Ranking minibinder variants against a Bacillales SH3b protein

The target is an SH3b domain-containing protein from Bacillales, and the sequence used here may be just one domain of it.

Target sequence: MFKKVALSIASVAVAGTVLFAGQSVTEAKFYPVQKTGSGLDLRTTPTINGLRTESNIPDGTQLWLYCYVNGESYMGTKVWDYVDDNGYSGEVDYGYAPDYFIKTGSSKPVVGYCSF

Starting minibinder, 74 residues: NELEELLEELDKSPSSKSEKYVYKFQLYVQYGESEKMAELVMEIKKNSDDPKEVKKLAKEMAKLVFEYWAAKNQ

Computed backbone of the complex, before any changes:
């Protein structure tokens, strides 16, 4: 269940409370990649041309969704989810992915807006 | 303005080019400068011949975004 040990990133505590003590109730959810055919790339910005932090994540791979933003429109939606790859390639990598490629069961965001 | 001053100080610093990219990105995240973030990404793509280095920068930049978000949303 909690393969998200990477959520205990110690550097998070520098700007706020201790990670465990300062975390709100976790709303992160696992959702599979869908519809890519050739694999999903994660991006540093919510844009199609953003730098890739991870590449070719296969359809069906479970991602952990943290929050969403509105970014570059893709396939009729501006919703991009900020996710991590759940350690797909060994280490946990983070990035934005178009909501279109994430099987959430809803056309509306299923996580809260990213408040930076 | 405050961001402009910080960018000027960063430009003068002895930090490496790669370090400056990461620090600029962090500042743009903190100040909500989405267009500048996209411009910086394109600059990195244009100026780097090493895909492994670019991917390493991208991973570091995305980790900073997560750390900033997590700190603000605890």
């Amino acid at each position: 269940m909690f393969k998200k040990v990477a959520l205990s990133i110690a550097s998070v505590a520098v700007a706020g409370t201790v990670l465990f003590a300062g975390q709100s109730v976790t709303e992160a959810k696992f959702y599979p990649v869908q519809k890519t055919g050739s694999g999903l790339d994660l991006r540093t910005t919510p844009t199609i041309n953003g730098l890739r932090t991870e590449s070719n994540i296969p359809d069906g791979t479970q991602l952990w969704l943290y929050c969403y933003v509105n970014g570059e429109s893709y396939m009729g939606t501006k919703v991009w989810d900020y996710v991590d790859d759940n350690g797909y390639s060994g280490e946990v990598d983070y990035g934005y992915a178009p909501d279109y490629f994430i099987k959430t069961g809803s056309s509306k965001p299923v996580v809260g807006y990213c408040s930076f | 303005n405050e961001l402009e001053e910080l960018l000027e100080e960063l430009d003068k610093s002895p930090s490496s080019k790669s370090e400056k990219y990461v620090y600029k990105f962090q500042l743009y995240v903190q100040y909500g400068e989405s267009e500048k973030m996209a411009e910086l990404v394109m600059e990195i793509k244009k100026n780097s011949d090493d895909p492994k280095e670019v991917k390493k920068l991208a991973k570091e930049m995305a980790k900073l975004v997560f750390e900033y978000w997590a700190a603000k949303n605890q």

The site spans loops and strands of the target, offering L51, the acidic E54 and D93, and the aromatic rings of Y66, Y82, Y94 and F116. The binder meets it mainly with helices 3 and 4.

Every structure here is computed, and every outcome comes from comparing predicted interfaces, with nothing measured. Each variant makes one substitution in the binder and is judged against the parent, the best design so far.

1. Problem: Does K59->T damage the predicted interface? Solution: Yes, binding is expected to suffer. On helix 4, the parent's K59 lies against target T53 and forms a salt bridge with target D93. Threonine is short and uncharged, so losing that pairing is a plausible cause, though the variant has no reliable pose to inspect.

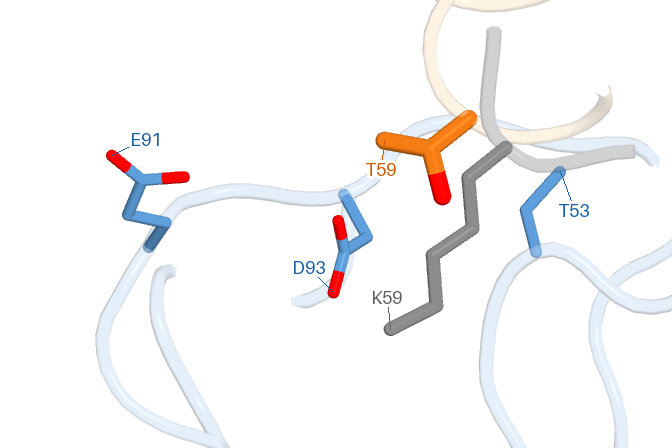
K59->T near target T53, E91 and D93, with the old side chain gray, the new one orange and target residues blue. Here and below, any dashes link polar atoms that lie close in one sampled model; the text follows the consensus of the predictions, so the two can differ.

2. Problem: If we make F66->L, do we lose predicted affinity? Solution: Yes, it falls. Binder F66, also on helix 4, nestles against target Y66, Y82 and Y94. Leucine is hydrophobic but lacks the flat ring that probably suits these tyrosines. Its own contacts are unknown, because the variant cannot be placed with confidence.

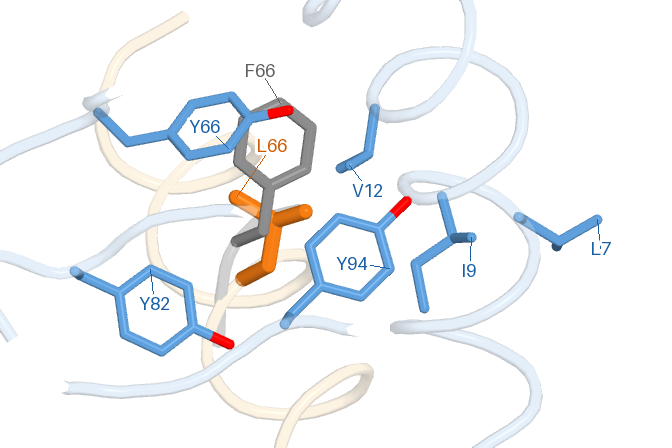
F66->L with nearby target residues, including Y66, Y82 and Y94.

3. Problem: Is the F66->M variant a stronger or a weaker candidate for binding? Solution: Weaker, the prediction suggests. Methionine offers the same target tyrosines a more flexible chain, yet the pose is again uncertain. Hydrophobic character alone does not seem to replace phenylalanine.

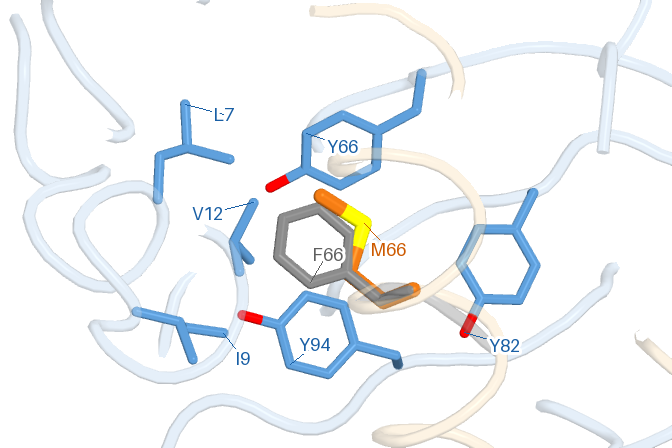
F66->M laid onto the parent's pose, near target Y66, Y82 and Y94.

4. Problem: Does V65->M harm the modelled interface? Solution: No, binding is expected to hold. On helix 4, methionine keeps valine's contacts with target Y82 and F116 and also reaches target Y96. Elsewhere, binder L6 meets target V5, while binder M61 leaves target L51. The gains and loss may cancel, and the parent keeps valine.

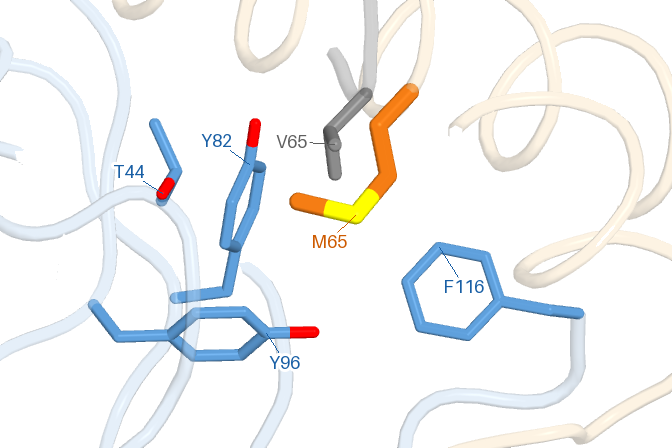
V65->M among target T44, Y82, Y96 and F116.

5. Problem: Does making F25->Y cost us computed affinity? Solution: No, it stays about level. F25 on binder helix 2 rests on target T45. In a shifted pose, tyrosine keeps that contact, leans on target T44 and hydrogen bonds to its backbone. The added bond brings no clear benefit, so the substitution is not carried forward.

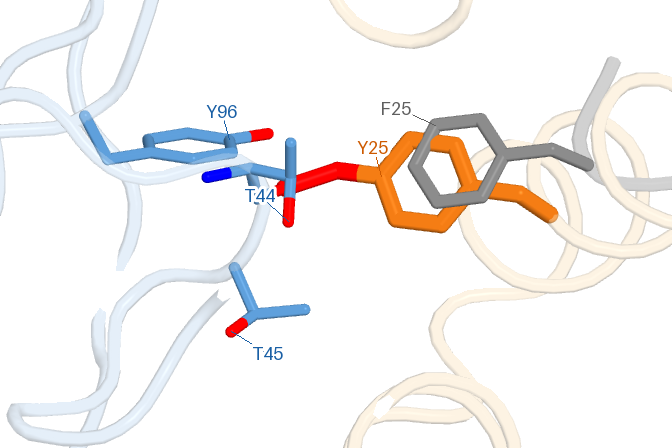
F25->Y beside target T44, T45 and Y96.

6. Problem: Would K59->H make a stronger or a weaker candidate? Solution: Weaker, by the prediction. Histidine is shorter than lysine and mostly neutral, so it probably cannot sustain the salt bridge to target D93. No dependable pose is available to check this.

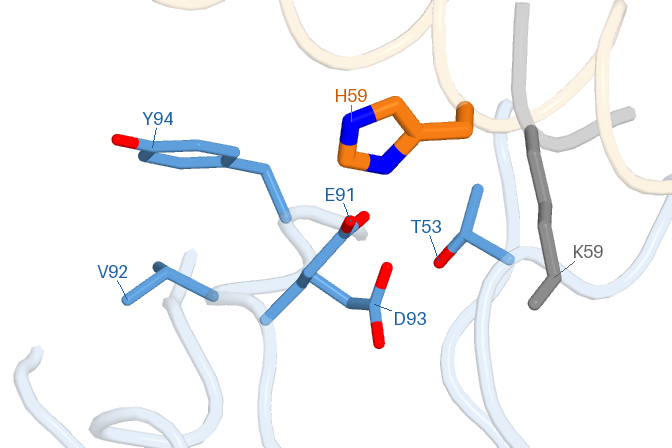
K59->H with nearby target residues, including T53, D93 and Y94.

7. Problem: Is the predicted interface hurt by K59->L? Solution: Yes, modelled binding suffers. Leucine might imitate lysine's hydrocarbon stem against target T53, but it offers no charge to target D93. Its placement is unresolved, yet threonine, histidine and leucine together point to a need for lysine's reach and charge.

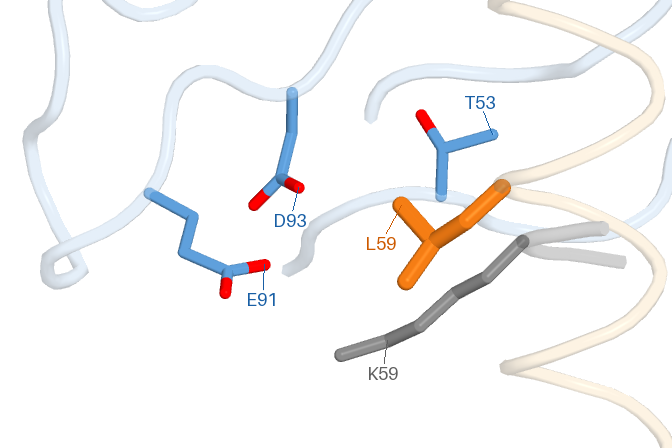
K59->L near target T53, E91 and D93.

8. Problem: If we introduce K55->S, does predicted affinity drop? Solution: No, it is kept. K55 on binder helix 4 forms a salt bridge with target E54, whereas serine only grazes target R52 as the pose moves. This bridge appears more dispensable than that of binder K59. With nothing gained, the parent stands.

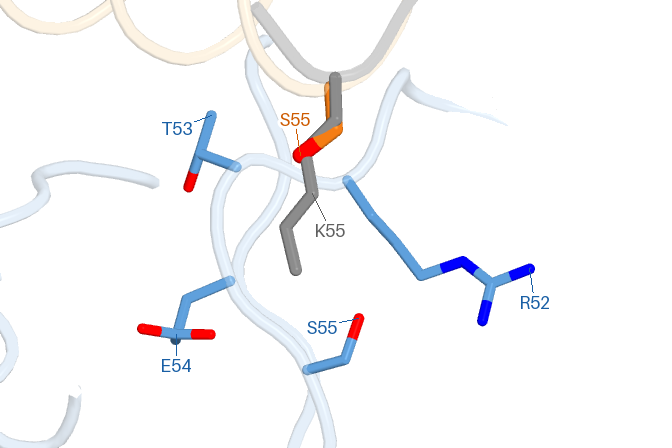
K55->S beside target R52, T53, E54 and S55.

9. Problem: Is A38->D a stronger or a weaker candidate for binding? Solution: Far stronger, the prediction says, and it becomes the parent. A38 on binder helix 3 makes no consistent target contact, and aspartate only brushes target T45 and T47. A carboxylate may suit their hydroxyl groups, and the pose does shift, but such light contacts do not explain so large a gain.

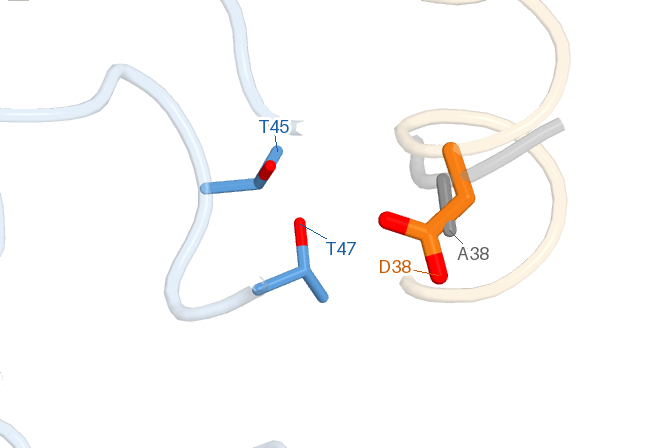
A38->D beside target T45 and T47.

10. Problem: Does M42->E damage the computed interface? Solution: No, binding is predicted to benefit, and the substitution joins D38 in the parent. One turn further along helix 3, methionine has no lasting target contact, while glutamate just reaches target N49. A polar side chain may be more comfortable at this polar rim, although the contact is thin evidence.

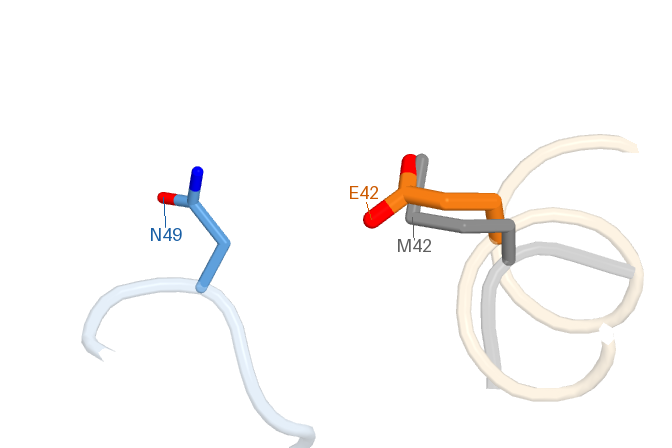
M42->E next to target N49.

11. Problem: Do we give up modelled affinity with D38->T? Solution: Yes, it declines, so aspartate stays. The light contacts with target T45 and T47 fade and the binder repositions. Since both alanine and polar threonine rank below aspartate, the negative charge may be what matters.

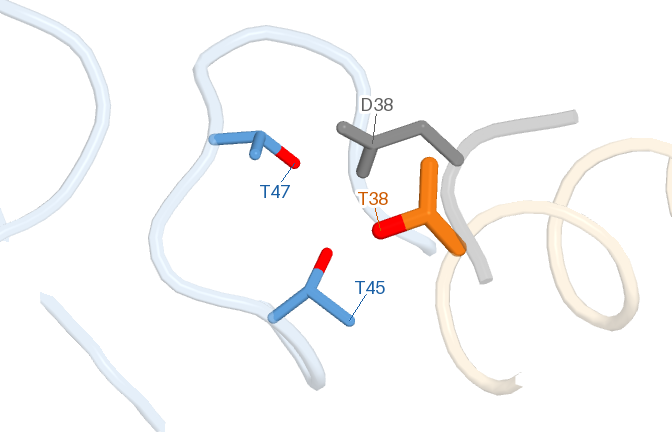
D38->T beside target T45 and T47.

12. Problem: Would A71->W be a stronger or a weaker candidate? Solution: Stronger, as modelled, and it is the new parent. Near the end of helix 4, alanine scarcely reaches target V12, whereas tryptophan settles against target F20, plausibly a good match of aromatic surfaces. The pose adjusts too: binder M61 gains target T44, and binder V65 loses target Y82.

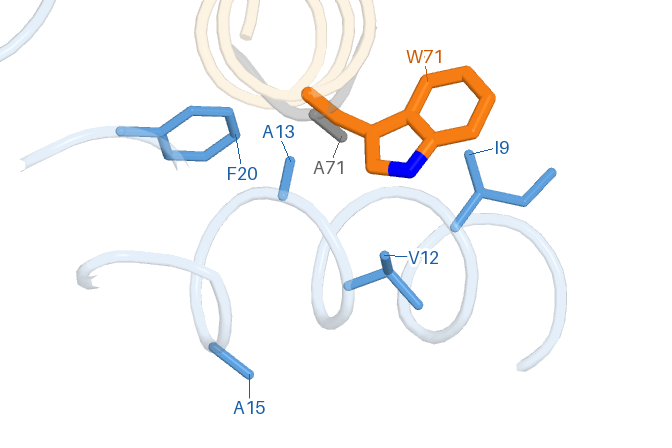
A71->W with nearby target residues, including V12 and F20.

13. Problem: Does W69->Y harm the predicted interface? Solution: Yes, binding is expected to suffer badly. W69 on binder helix 4 covers target Y66, C67, C114 and F116. Tyrosine loses target Y66 but adds target Y82, S115 and a hydrogen bond to Y96. The pose shifts and, among other changes, binder K55 loses its packing with target E54 and its bond to target S55. The new contacts apparently cannot replace the fit of the larger ring.

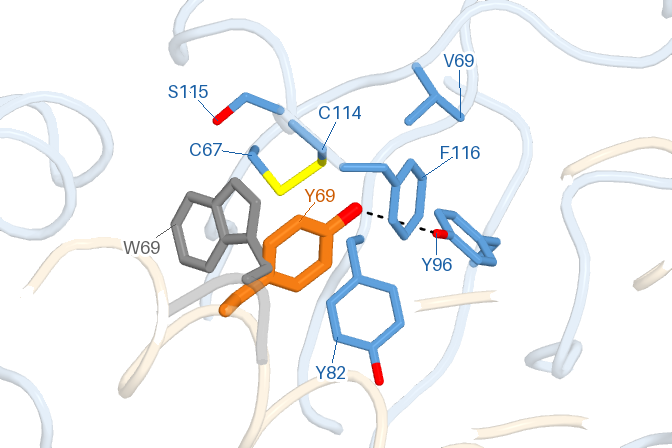
W69->Y among target residues including C67, Y82, Y96, C114 and F116.

14. Problem: If we make F66->K, do we lose computed affinity? Solution: Yes, it falls. Lysine still lies against target Y66, Y82 and Y94, but the pose changes and binder M61 parts from target T44. As with leucine and methionine, the missing ring is a likely cause: having the same neighbours need not mean fitting them equally well.

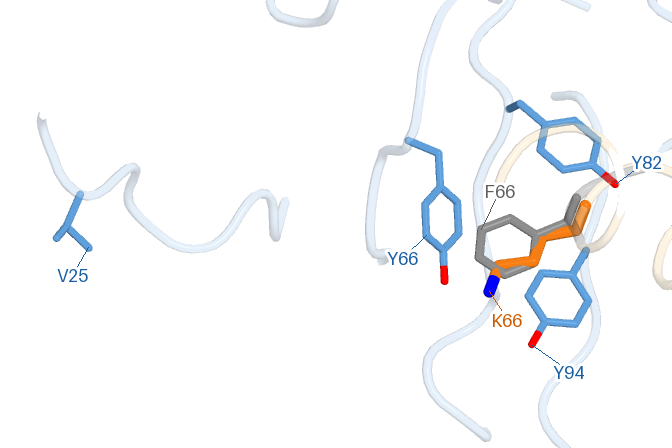
F66->K among target V25, Y66, Y82 and Y94.

15. Problem: Is Q74->S a stronger or a weaker candidate? Solution: Neither, it is predicted to be about equivalent. The binder's last residue trades packing against target F20 for a glancing contact with target Q23. In the altered pose, binder N73 also loses its hydrogen bond to the target S115 backbone. This tip seems tolerant, and the parent keeps glutamine.

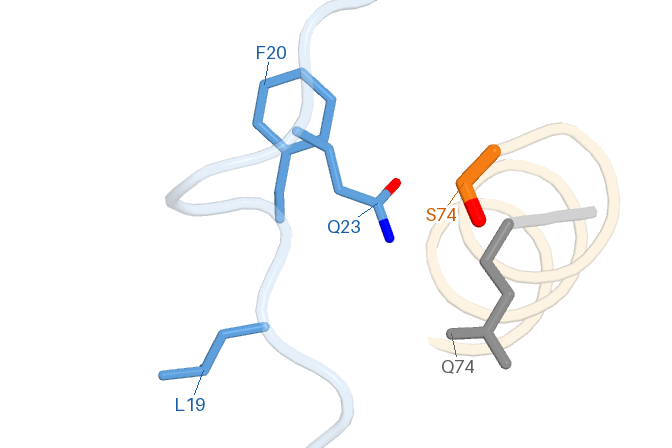
Q74->S near target L19, F20 and Q23.

16. Problem: Does F25->Y damage the modelled interface of the current parent? Solution: Yes, predicted binding suffers greatly. Binder F25 now already touches target T44 and T45. Tyrosine keeps both and again bonds to the T44 backbone, but binder M61 loses T44, while binder Q26 gains target V5. The substitution is neutral in variant 5, whose parent lacks that M61 contact, so the hydroxyl may disturb packing that has formed since.

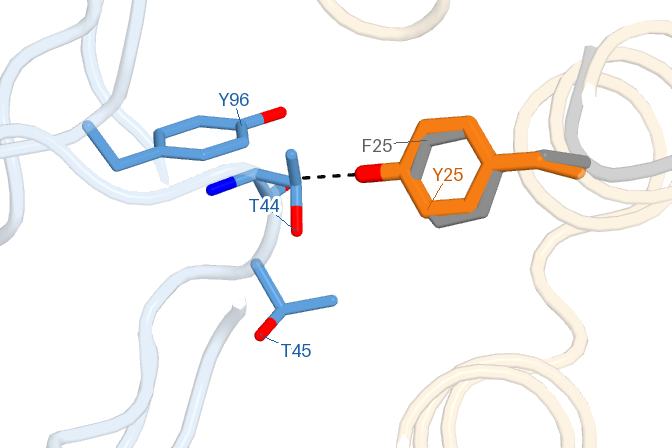
F25->Y with target T44, T45 and Y96.

17. Problem: Does M37->Y cost predicted affinity? Solution: Yes, it drops. M37 on binder helix 3 only skims target T45, whereas tyrosine presses against target T45 and P46. The binder shifts, gaining contacts with target T44 and Y82, while its K55 loses packing with target E54 and the bond to target S55. The bulkier ring may push it into a poorer overall fit.

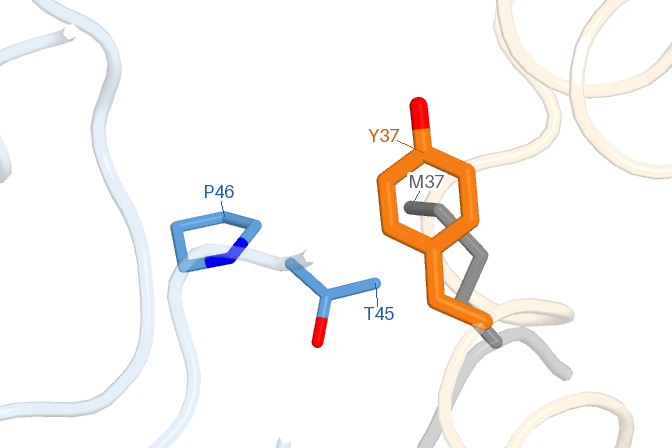
M37->Y beside target T45 and P46.

18. Problem: Would Y23->K give a stronger or a weaker candidate? Solution: Weaker, according to the prediction. Y23 on binder helix 2 has only faint contact with target A6, and lysine finds no steady partner. As the pose moves, binder V41 and V65 gain target G50 and Y82 respectively, while binder K55 and M61 lose packing with target E54 and T44. The effect is probably indirect.

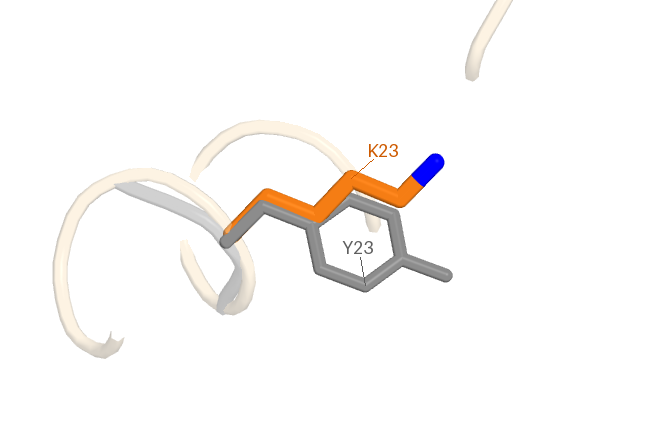
Y23->K with the old binder laid onto the new pose and no target residue close enough to draw.

The best design overall is variant 12, carrying A38->D/M42->E/A71->W. It ranks far above the start, and its interface is predicted with confidence.

Final sequence: NELEELLEELDKSPSSKSEKYVYKFQLYVQYGESEKMDELVEEIKKNSDDPKEVKKLAKEMAKLVFEYWAWKNQ

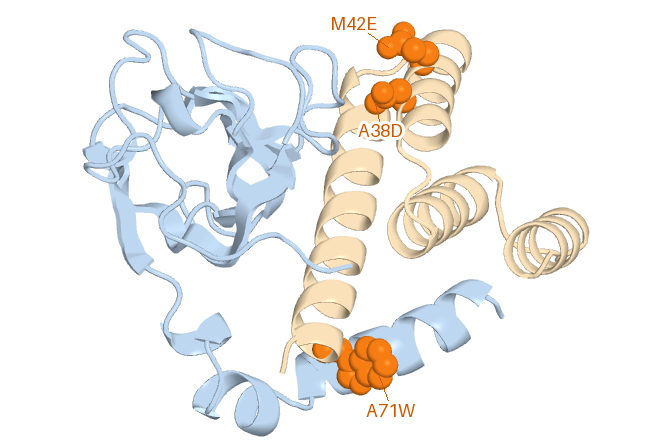
The whole final complex, with the target pale blue, the binder pale orange and the side chains of A38->D/M42->E/A71->W as orange spheres.

What does this target want from a binder? The predictions favor an interface carried by helix 4, with phenylalanine at binder position 66 against the target's tyrosines, tryptophan at 69 against target Y66, C67, C114 and F116, and tryptophan at 71 against target F20. They also favor the long, positive lysine at 59 opposite target D93. On helix 3, acidic residues are preferred at 38 and 42, beside the target's polar loop. Binder V41, I44, V54, A58 and M61 form a hydrophobic surround for target L51, though no variant tests them.

Binder positions 55, 65 and 74 each tolerate the one substitution tried. The predictions argue against removing the ring at 66, shrinking the ring at 69, or dropping the charge at 59 or 38. In the final design they also disfavor tyrosine at 25 or 37 and lysine at 23. Extra contacts alone are a poor guide, so judge each substitution in the parent that will carry it.